# Antibody swaps against an XRE family regulator

The surface this antibody covered was mostly helical, with hydrophobic side chains set among charged ones and backbone groups open to hydrogen bonding. It belonged to an XRE family transcriptional regulator from Bacillota. All structures and binding outcomes here were computed predictions, not measurements.

Target: MYEKLRNIRNEKSITALEMANMLGLKTPAAYYKKETGTIKFSLEEAEKIAKFLGLPIEEIFFKTEVSETATTEG

Starting Fv: VH: EVQLVESGGGLVQPGGSLRLSCAASGFTFEDYWMSWVRQAPGKGLEWVANIFTYSGNTYYLDSLKGRFTISRDNAKNSLYLQMNSLRAEDTAVYYCARTIIGQPGYFDPWGQGTLVTVSS VL: DIQMTQSPSSLSASVGDRVTITCRASQGIKKRLAWYQQKPGKAPKLLLYAASKLQSGVPSRFSGSGSGTDFTLTISSLQPEDFATYYCQQSNGFSITFGQGTKVEIK

This is the structural model for those sequences.
Amino acid sequence: MYEKLRNIRNEKSITALEMANMLGLKTPAAYYKKETGTIKFSLEEAEKIAKFLGLPIEEIFFKTEVSETATTEG
Amino acid sequence: EVQLVESGGGLVQPGGSLRLSCAASGFTFEDYWMSWVRQAPGKGLEWVANIFTYSGNTYYLDSLKGRFTISRDNAKNSLYLQMNSLRAEDTAVYYCARTIIGQPGYFDPWGQGTLVTVSS
Amino acid sequence: DIQMTQSPSSLSASVGDRVTITCRASQGIKKRLAWYQQKPGKAPKLLLYAASKLQSGVPSRFSGSGSGTDFTLTISSLQPEDFATYYCQQSNGFSITFGQGTKVEIK
């Protein structure tokens, strides 16, 4: 679960549909699977989210280390 | 400084076509959602279309779907609106608008606008 | 789609007056609301976003409140440069609606 990402998104009132559209995902459900950690974000997706939110990647992606394809810790 | 400059407006007959352009400068164009908003003379603001950053996904006012196409060329820092099958009710000033970072769907800045007049 | 209704359609006021404009959404939009100012012959200018957050460079006499369906723009002490038309706007990022506008005129 990317709790920091979810909290930031909810605080800004950004919908899962808006996130999905920005990332090129077909449905809000596809975005939720990534936000909950069921499916990993790619590094490219994480960079896009950081640019989109205007925040450093480490402030958004707080998690215990996992695979090299979905790491963000500040 | 951030600038948005629209062009391509003019007089066109009903059923005709026009292509509007918006030249962007002073920011990293590819990182921003872009929009077209129009205003008929003496009337309020009406959203026309969005194009999302990165994915390039597009959304339109329902009544314009199929007639208008929003597109972007990030290499040229340019936003476009292709308008086909124009009608008298499409007469308006058309504004190019940029979303703000971290707060999607709010527009700052807007361009100066370009006038489209659809008249026989 | 979400309809945005502003009230009043116009008002007359004097410099120094407190001005209040309301905006009502046809369904809940949380705080996804912006206020814009537009002067004749000019493009709109963003005043507030997220219902109450002041855009950079906008004077503090402008304030916003509300959540859900009912929103208010307040100008605490009207200045000569504030005579303009004001629009509210809701956004869900892929469907955007403006209110019909409120014209603030000099008395």

H: and L: mark the antibody's heavy and light chains, each numbered sequentially, and unprefixed residues belong to the target.

Initially, CDR-H2 covered N21, M22 and K48, while H:W33 lay against E18 and F52. In CDR-H3, H:G102 formed a backbone-to-backbone hydrogen bond with F52. The light chain met S13, L17 and E18. Each mutant was compared with the working design, the best one so far.

## H:D31Q, H:F52T, H:Y54W and L:R32N

This mutant seemed, in the prediction, to bind less strongly than the starting design. It could not be placed reliably, so its new contacts were unknown. Previously, H:F52 had rested against N21, H:Y54 against M22 and K48, and L:R32 had formed a salt bridge with E18. Neutral asparagine could not keep that bridge, one possible cost among several.

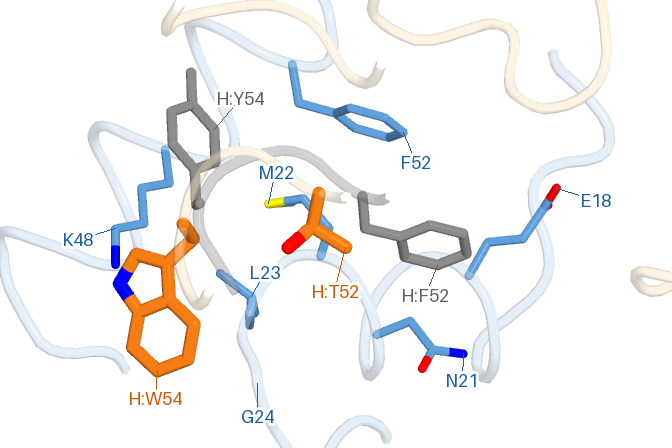
H:Y54W and H:F52T overlaid on the earlier pose near N21, M22 and K48, with old side chains gray, new ones orange and target residues blue. Throughout, dashed lines are the polar contacts of just the one model drawn; the text goes by what most predictions agree on, which may be fewer bonds.

## H:F52Q, H:S55W and H:Q103W

With these swaps included, the binder was predicted to underperform the working design. Its placement was uncertain. Little H:S55 had hydrogen-bonded to the N21 backbone, and tryptophan may have been too bulky there, although the other swaps could also have contributed.

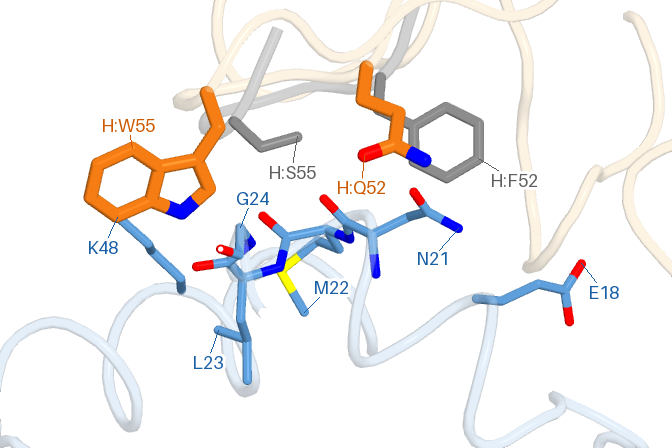
H:S55W and H:F52Q overlaid on the earlier pose near N21 and M22.

## H:F52M, H:S55Y, L:R32L and L:G93Y

In this mutant, predicted binding diminished. No dependable complex emerged. Leucine could reproduce neither the L:R32 salt bridge nor its hydrogen bond to the S13 backbone, and tyrosine added bulk where the L:G93 backbone had bonded to E18.

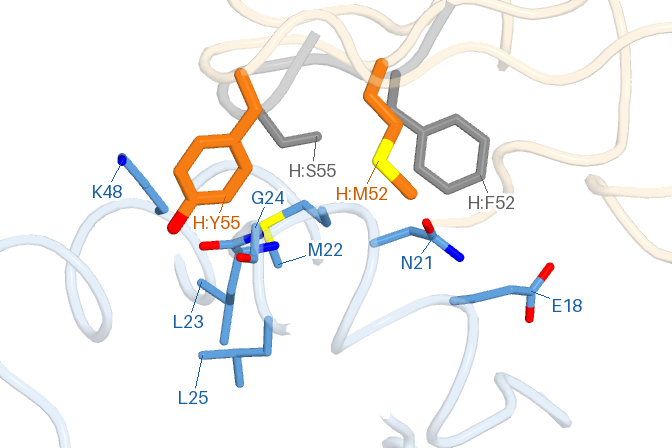
H:S55Y and H:F52M overlaid on the earlier pose near N21 and M22.

## H:Q103R

H:Q103R: a worse predicted binder. This CDR-H3 glutamine had only grazed K12. Arginine may have been repelled by that lysine, but the model was too uncertain to show a cause.

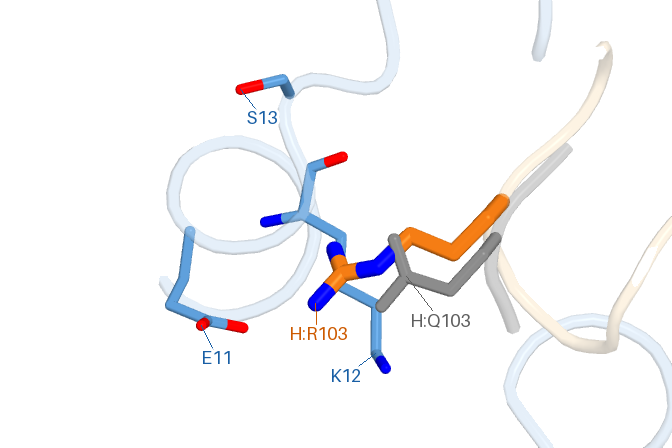
H:Q103R beside E11, K12 and S13.

## H:F52L, H:T53S, L:R32L and L:F94L

After these swaps, the binder showed a loss in predicted affinity. Leucines replaced the rings against N21 and L17 and the charge paired with E18. Reduced packing and a lost salt bridge were plausible costs, though no trustworthy structure confirmed them.

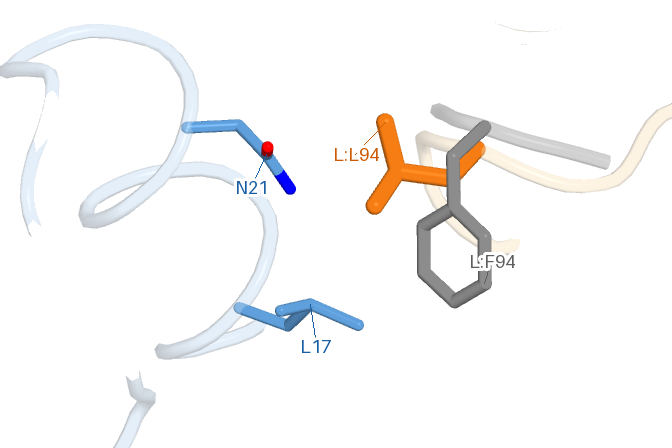
L:F94L overlaid on the earlier pose near L17 and N21.

## H:F52A, H:G102Y, H:Q103D and L:N92H

Under these swaps, the modelled interaction was disfavoured. The binding arrangement was unresolved. Alanine removed the ring against N21, while tyrosine may have crowded the close approach of H:G102 to the F52 backbone. The other two positions had made only marginal contact.

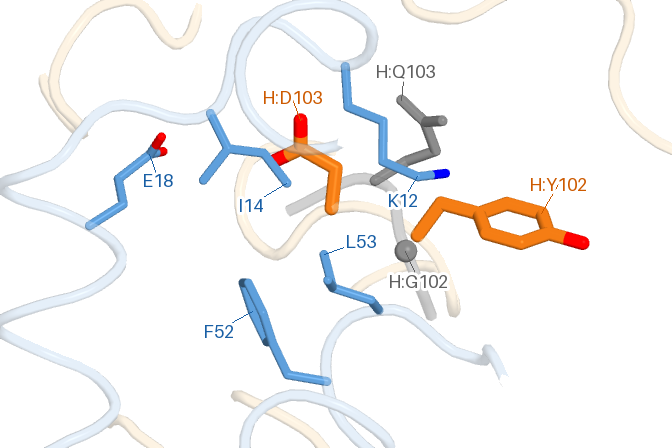
H:G102Y and H:Q103D overlaid on the earlier pose near K12 and F52.

## L:K30R

The L:K30R mutant seemed, by prediction, to bind about as strongly as the working design. Lysine in CDR-L1 had skimmed S13, whereas arginine lay against it and hydrogen-bonded to its backbone. However, the bond from L:G93 to E18 disappeared, perhaps cancelling the gain. The starting design stayed.

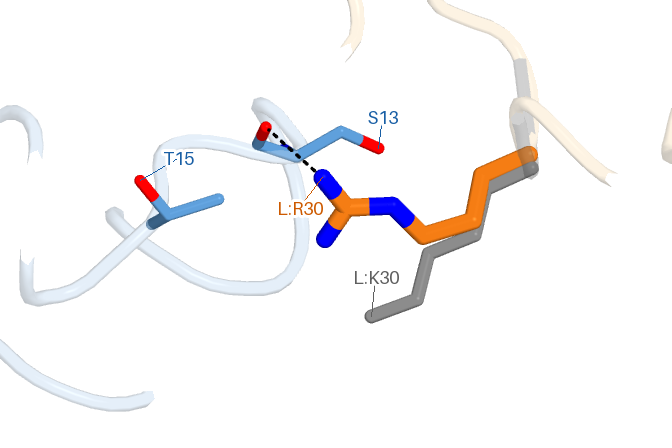
L:K30R beside S13 and T15.

## H:N57S, H:I101F, H:G102F and L:R32N

As long as it carried this set, the binder was expected to underperform the working design. No convincing placement was found. The swaps shortened the side chains that had bonded to N21, S13 and E18 and put neighbouring rings into CDR-H3, so no single cause could be assigned.

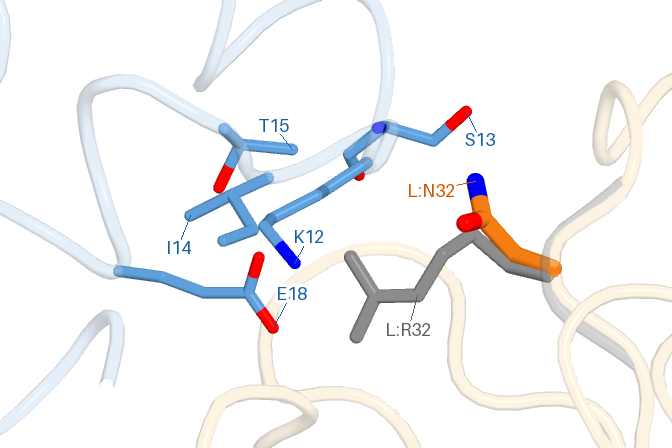
L:R32N overlaid on the earlier pose near S13 and E18.

## H:I101K

In mutant H:I101K, predicted binding was greatly enhanced. Isoleucine in CDR-H3 had merely brushed the helix end from K51 to G54, but lysine hydrogen-bonded to the K51 backbone. Carbonyls at a helix's C-terminal end often lack partners, which probably suited a long, positive donor.

Elsewhere, H:D31 settled against K51, and H:F52 and H:T53 against M22, while H:P104 lost its packing with F52. This became the working design.

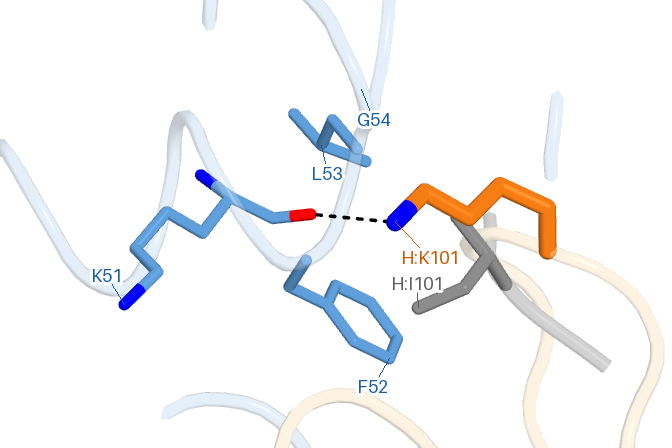
H:I101K beside K51, F52, L53 and G54.

## H:F52G, H:T53S and L:F94W

These three swaps: a far worse predicted binder. The new contacts could not be established. Glycine stripped away the ring covering N21 and M22, serine trimmed another M22 partner, and tryptophan enlarged a side chain already fitted against L17, E18 and N21. Either gaps or crowding could have hurt.

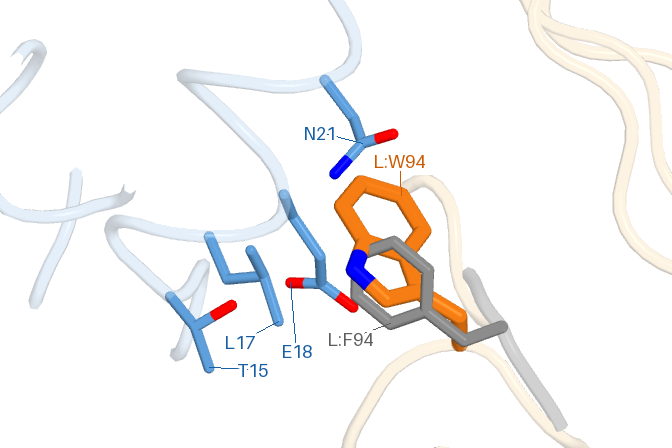
L:F94W overlaid on the earlier pose near L17, E18 and N21.

## H:W33F, H:F52Y, L:K30R and L:A51I

After these swaps, the binder showed a gain in predicted affinity. The smaller H:F33 kept M22 and F52 but released E18, while H:Y52 reached E18 as well as N21 and M22. The two rings may have shared the surface better, although neither swap was tested alone.

L:R30 only grazed S13 and T15, and neither L:A51 nor L:I51 made lasting contact. Some packing by H:Y59 and L:F94 was lost, as was the L:G93 bond to E18. All four swaps were carried forward.

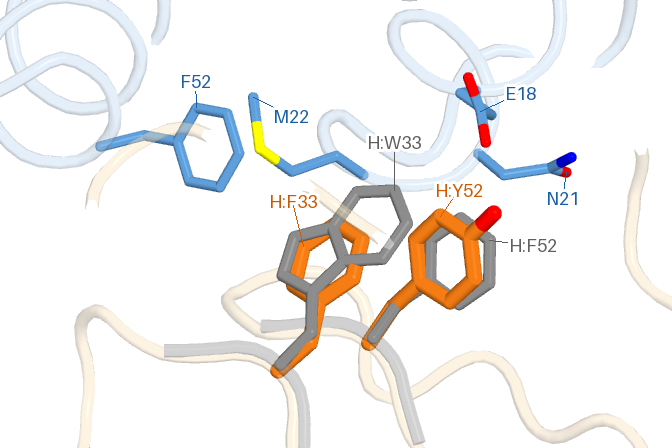
H:F52Y and H:W33F beside E18, N21, M22 and F52.

## H:G102R

Under H:G102R, the computed interaction was strongly disfavoured. Glycine had bonded to the F52 backbone, and the mutant had no reliable placement. This lone swap suggested that the loop needed glycine's small size or unusual backbone freedom, consistent with the earlier mutants carrying tyrosine or phenylalanine here.

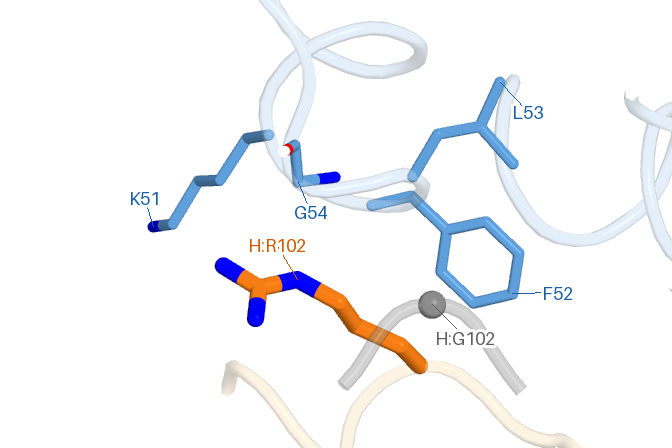
H:G102R beside K51, F52 and L53.

## H:Q103E

The H:Q103E mutant seemed about level with the working design in predicted binding. Glutamine by now rested against K12, and glutamate kept that contact while adding a salt bridge. Exposed ion pairs often barely repay the cost of displacing water, which might explain the tie. The swap was not kept.

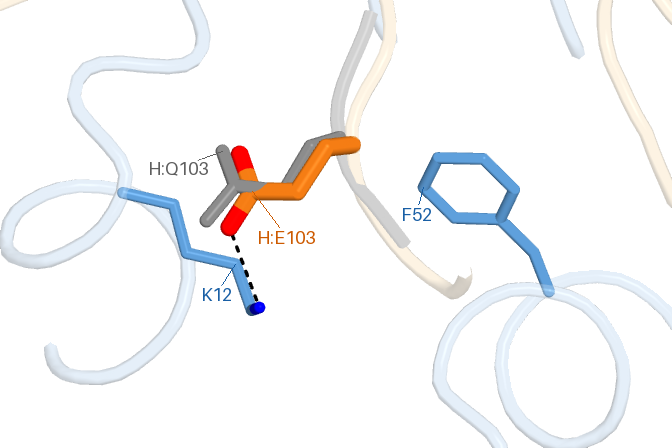
H:Q103E beside K12 and F52.

## H:Y52F, H:Y54T, L:K31R and L:R32N

With this set included, the binder was predicted to fall far below the working design. Its geometry remained uncertain. H:Y54 had lain against M22, K48 and F52 and hydrogen-bonded to the backbones of the latter two, a span threonine probably could not cover. The H:Y52 hydroxyl and the L:R32 charge were removed too.

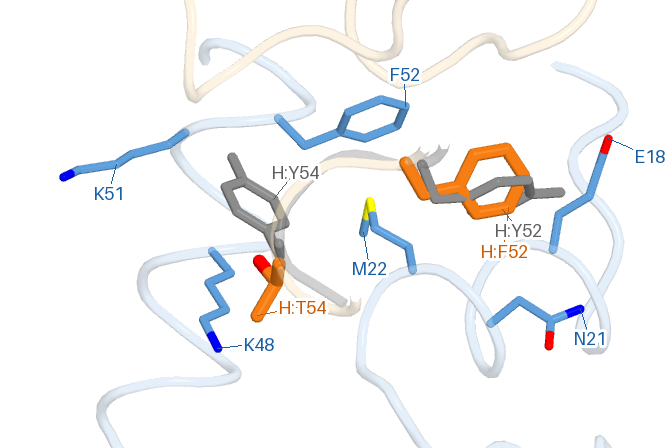
H:Y54T and H:Y52F overlaid on the earlier pose near M22, K48 and F52.

## H:Y59H, H:Q103R and H:Y106F

In this mutant, predicted binding was enhanced. H:H59 preserved tyrosine's hydrogen bond to N21. H:R103 stayed against K12, despite their like charges, and added a salt bridge with E11. Neither H:Y106 nor H:F106 touched the target consistently.

H:S55 gained a bond to the M22 backbone, H:N57 packing with N21, and H:K101 packing with G54, while some CDR-H2 packing on M22 and F52 was lost. Because H:Q103R alone had hurt the starting design, any benefit from it probably depended on other swaps. All three entered the working design.

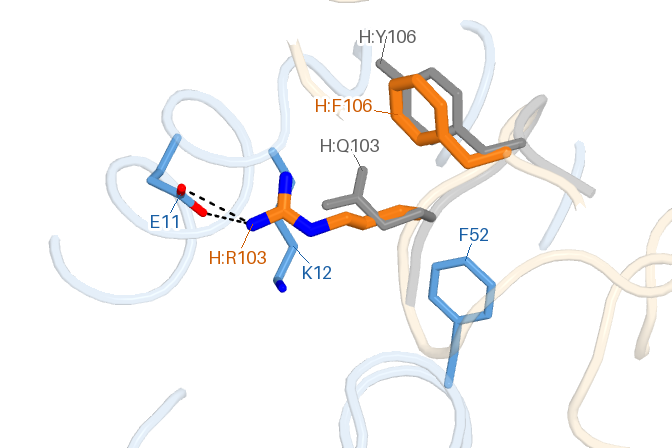
H:Q103R and H:Y106F with E11, K12 and F52.

## H:H59Y, H:K101I, H:R103Q and L:I51A

These four reversions: a far worse predicted binder. Isoleucine lost the K51 backbone bond and glutamine lost the E11 bridge, while H:Y59 still bonded to N21. Bonds from H:Y54 and H:S55 to the K48 and M22 backbones also went, and a new bridge between H:D31 and K51 evidently did not compensate. The result agreed with the importance of H:K101 without isolating it, and the reversions were dropped.

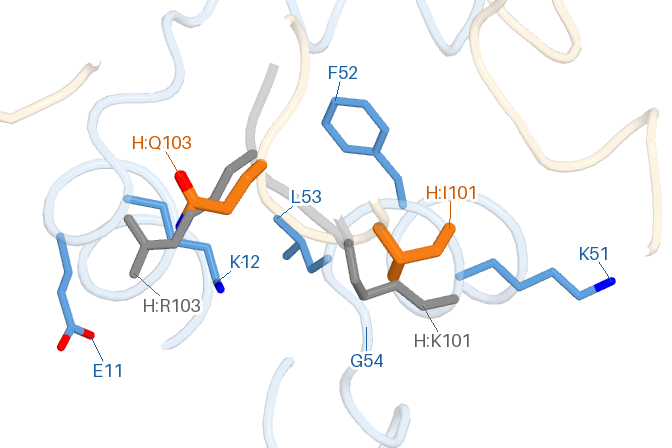
H:K101I and H:R103Q beside E11, K12 and K51.

## The final design and what the target favoured

The best design overall carried H:W33F, H:F52Y, H:Y59H, H:I101K, H:Q103R, H:Y106F, L:K30R and L:A51I, and was predicted to bind far better than the start.

Final Fv: VH: EVQLVESGGGLVQPGGSLRLSCAASGFTFEDYFMSWVRQAPGKGLEWVANIYTYSGNTHYLDSLKGRFTISRDNAKNSLYLQMNSLRAEDTAVYYCARTIKGRPGFFDPWGQGTLVTVSS VL: DIQMTQSPSSLSASVGDRVTITCRASQGIRKRLAWYQQKPGKAPKLLLYAISKLQSGVPSRFSGSGSGTDFTLTISSLQPEDFATYYCQQSNGFSITFGQGTKVEIK

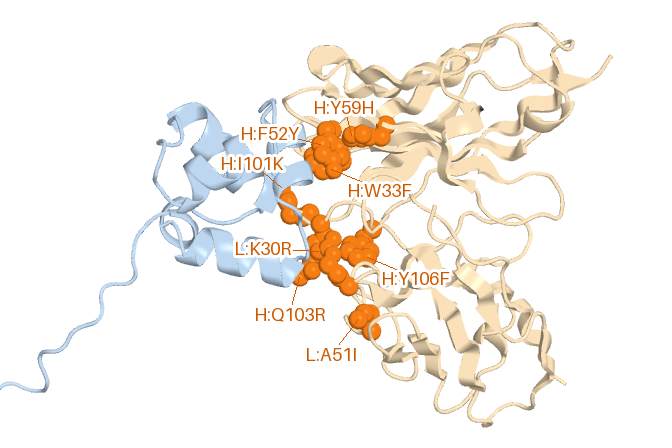
The final complex, with the target pale blue, the binder pale orange and changed side chains as orange spheres.

The predictions most clearly favoured two CDR-H3 features, each supported by a single swap: a long, positive donor at H:101 for the K51 backbone, and glycine at H:102 beside F52.

Less directly, they favoured aromatic rings at H:33, H:52 and H:54 around M22, and phenylalanine at L:94 against L17. The best design also kept compact polar residues at H:55 and H:57 and a hydrogen-bonding ring at H:59 for N21, with arginine at L:32 for S13 and E18.

Bulk at H:102 was the clearest thing to avoid. Mutants that removed the H:52 ring, enlarged H:S55 or neutralised L:R32 also fared worse, though always alongside other swaps. An extra hydrogen bond to S13 or salt bridge to K12 was not enough by itself to improve predicted binding.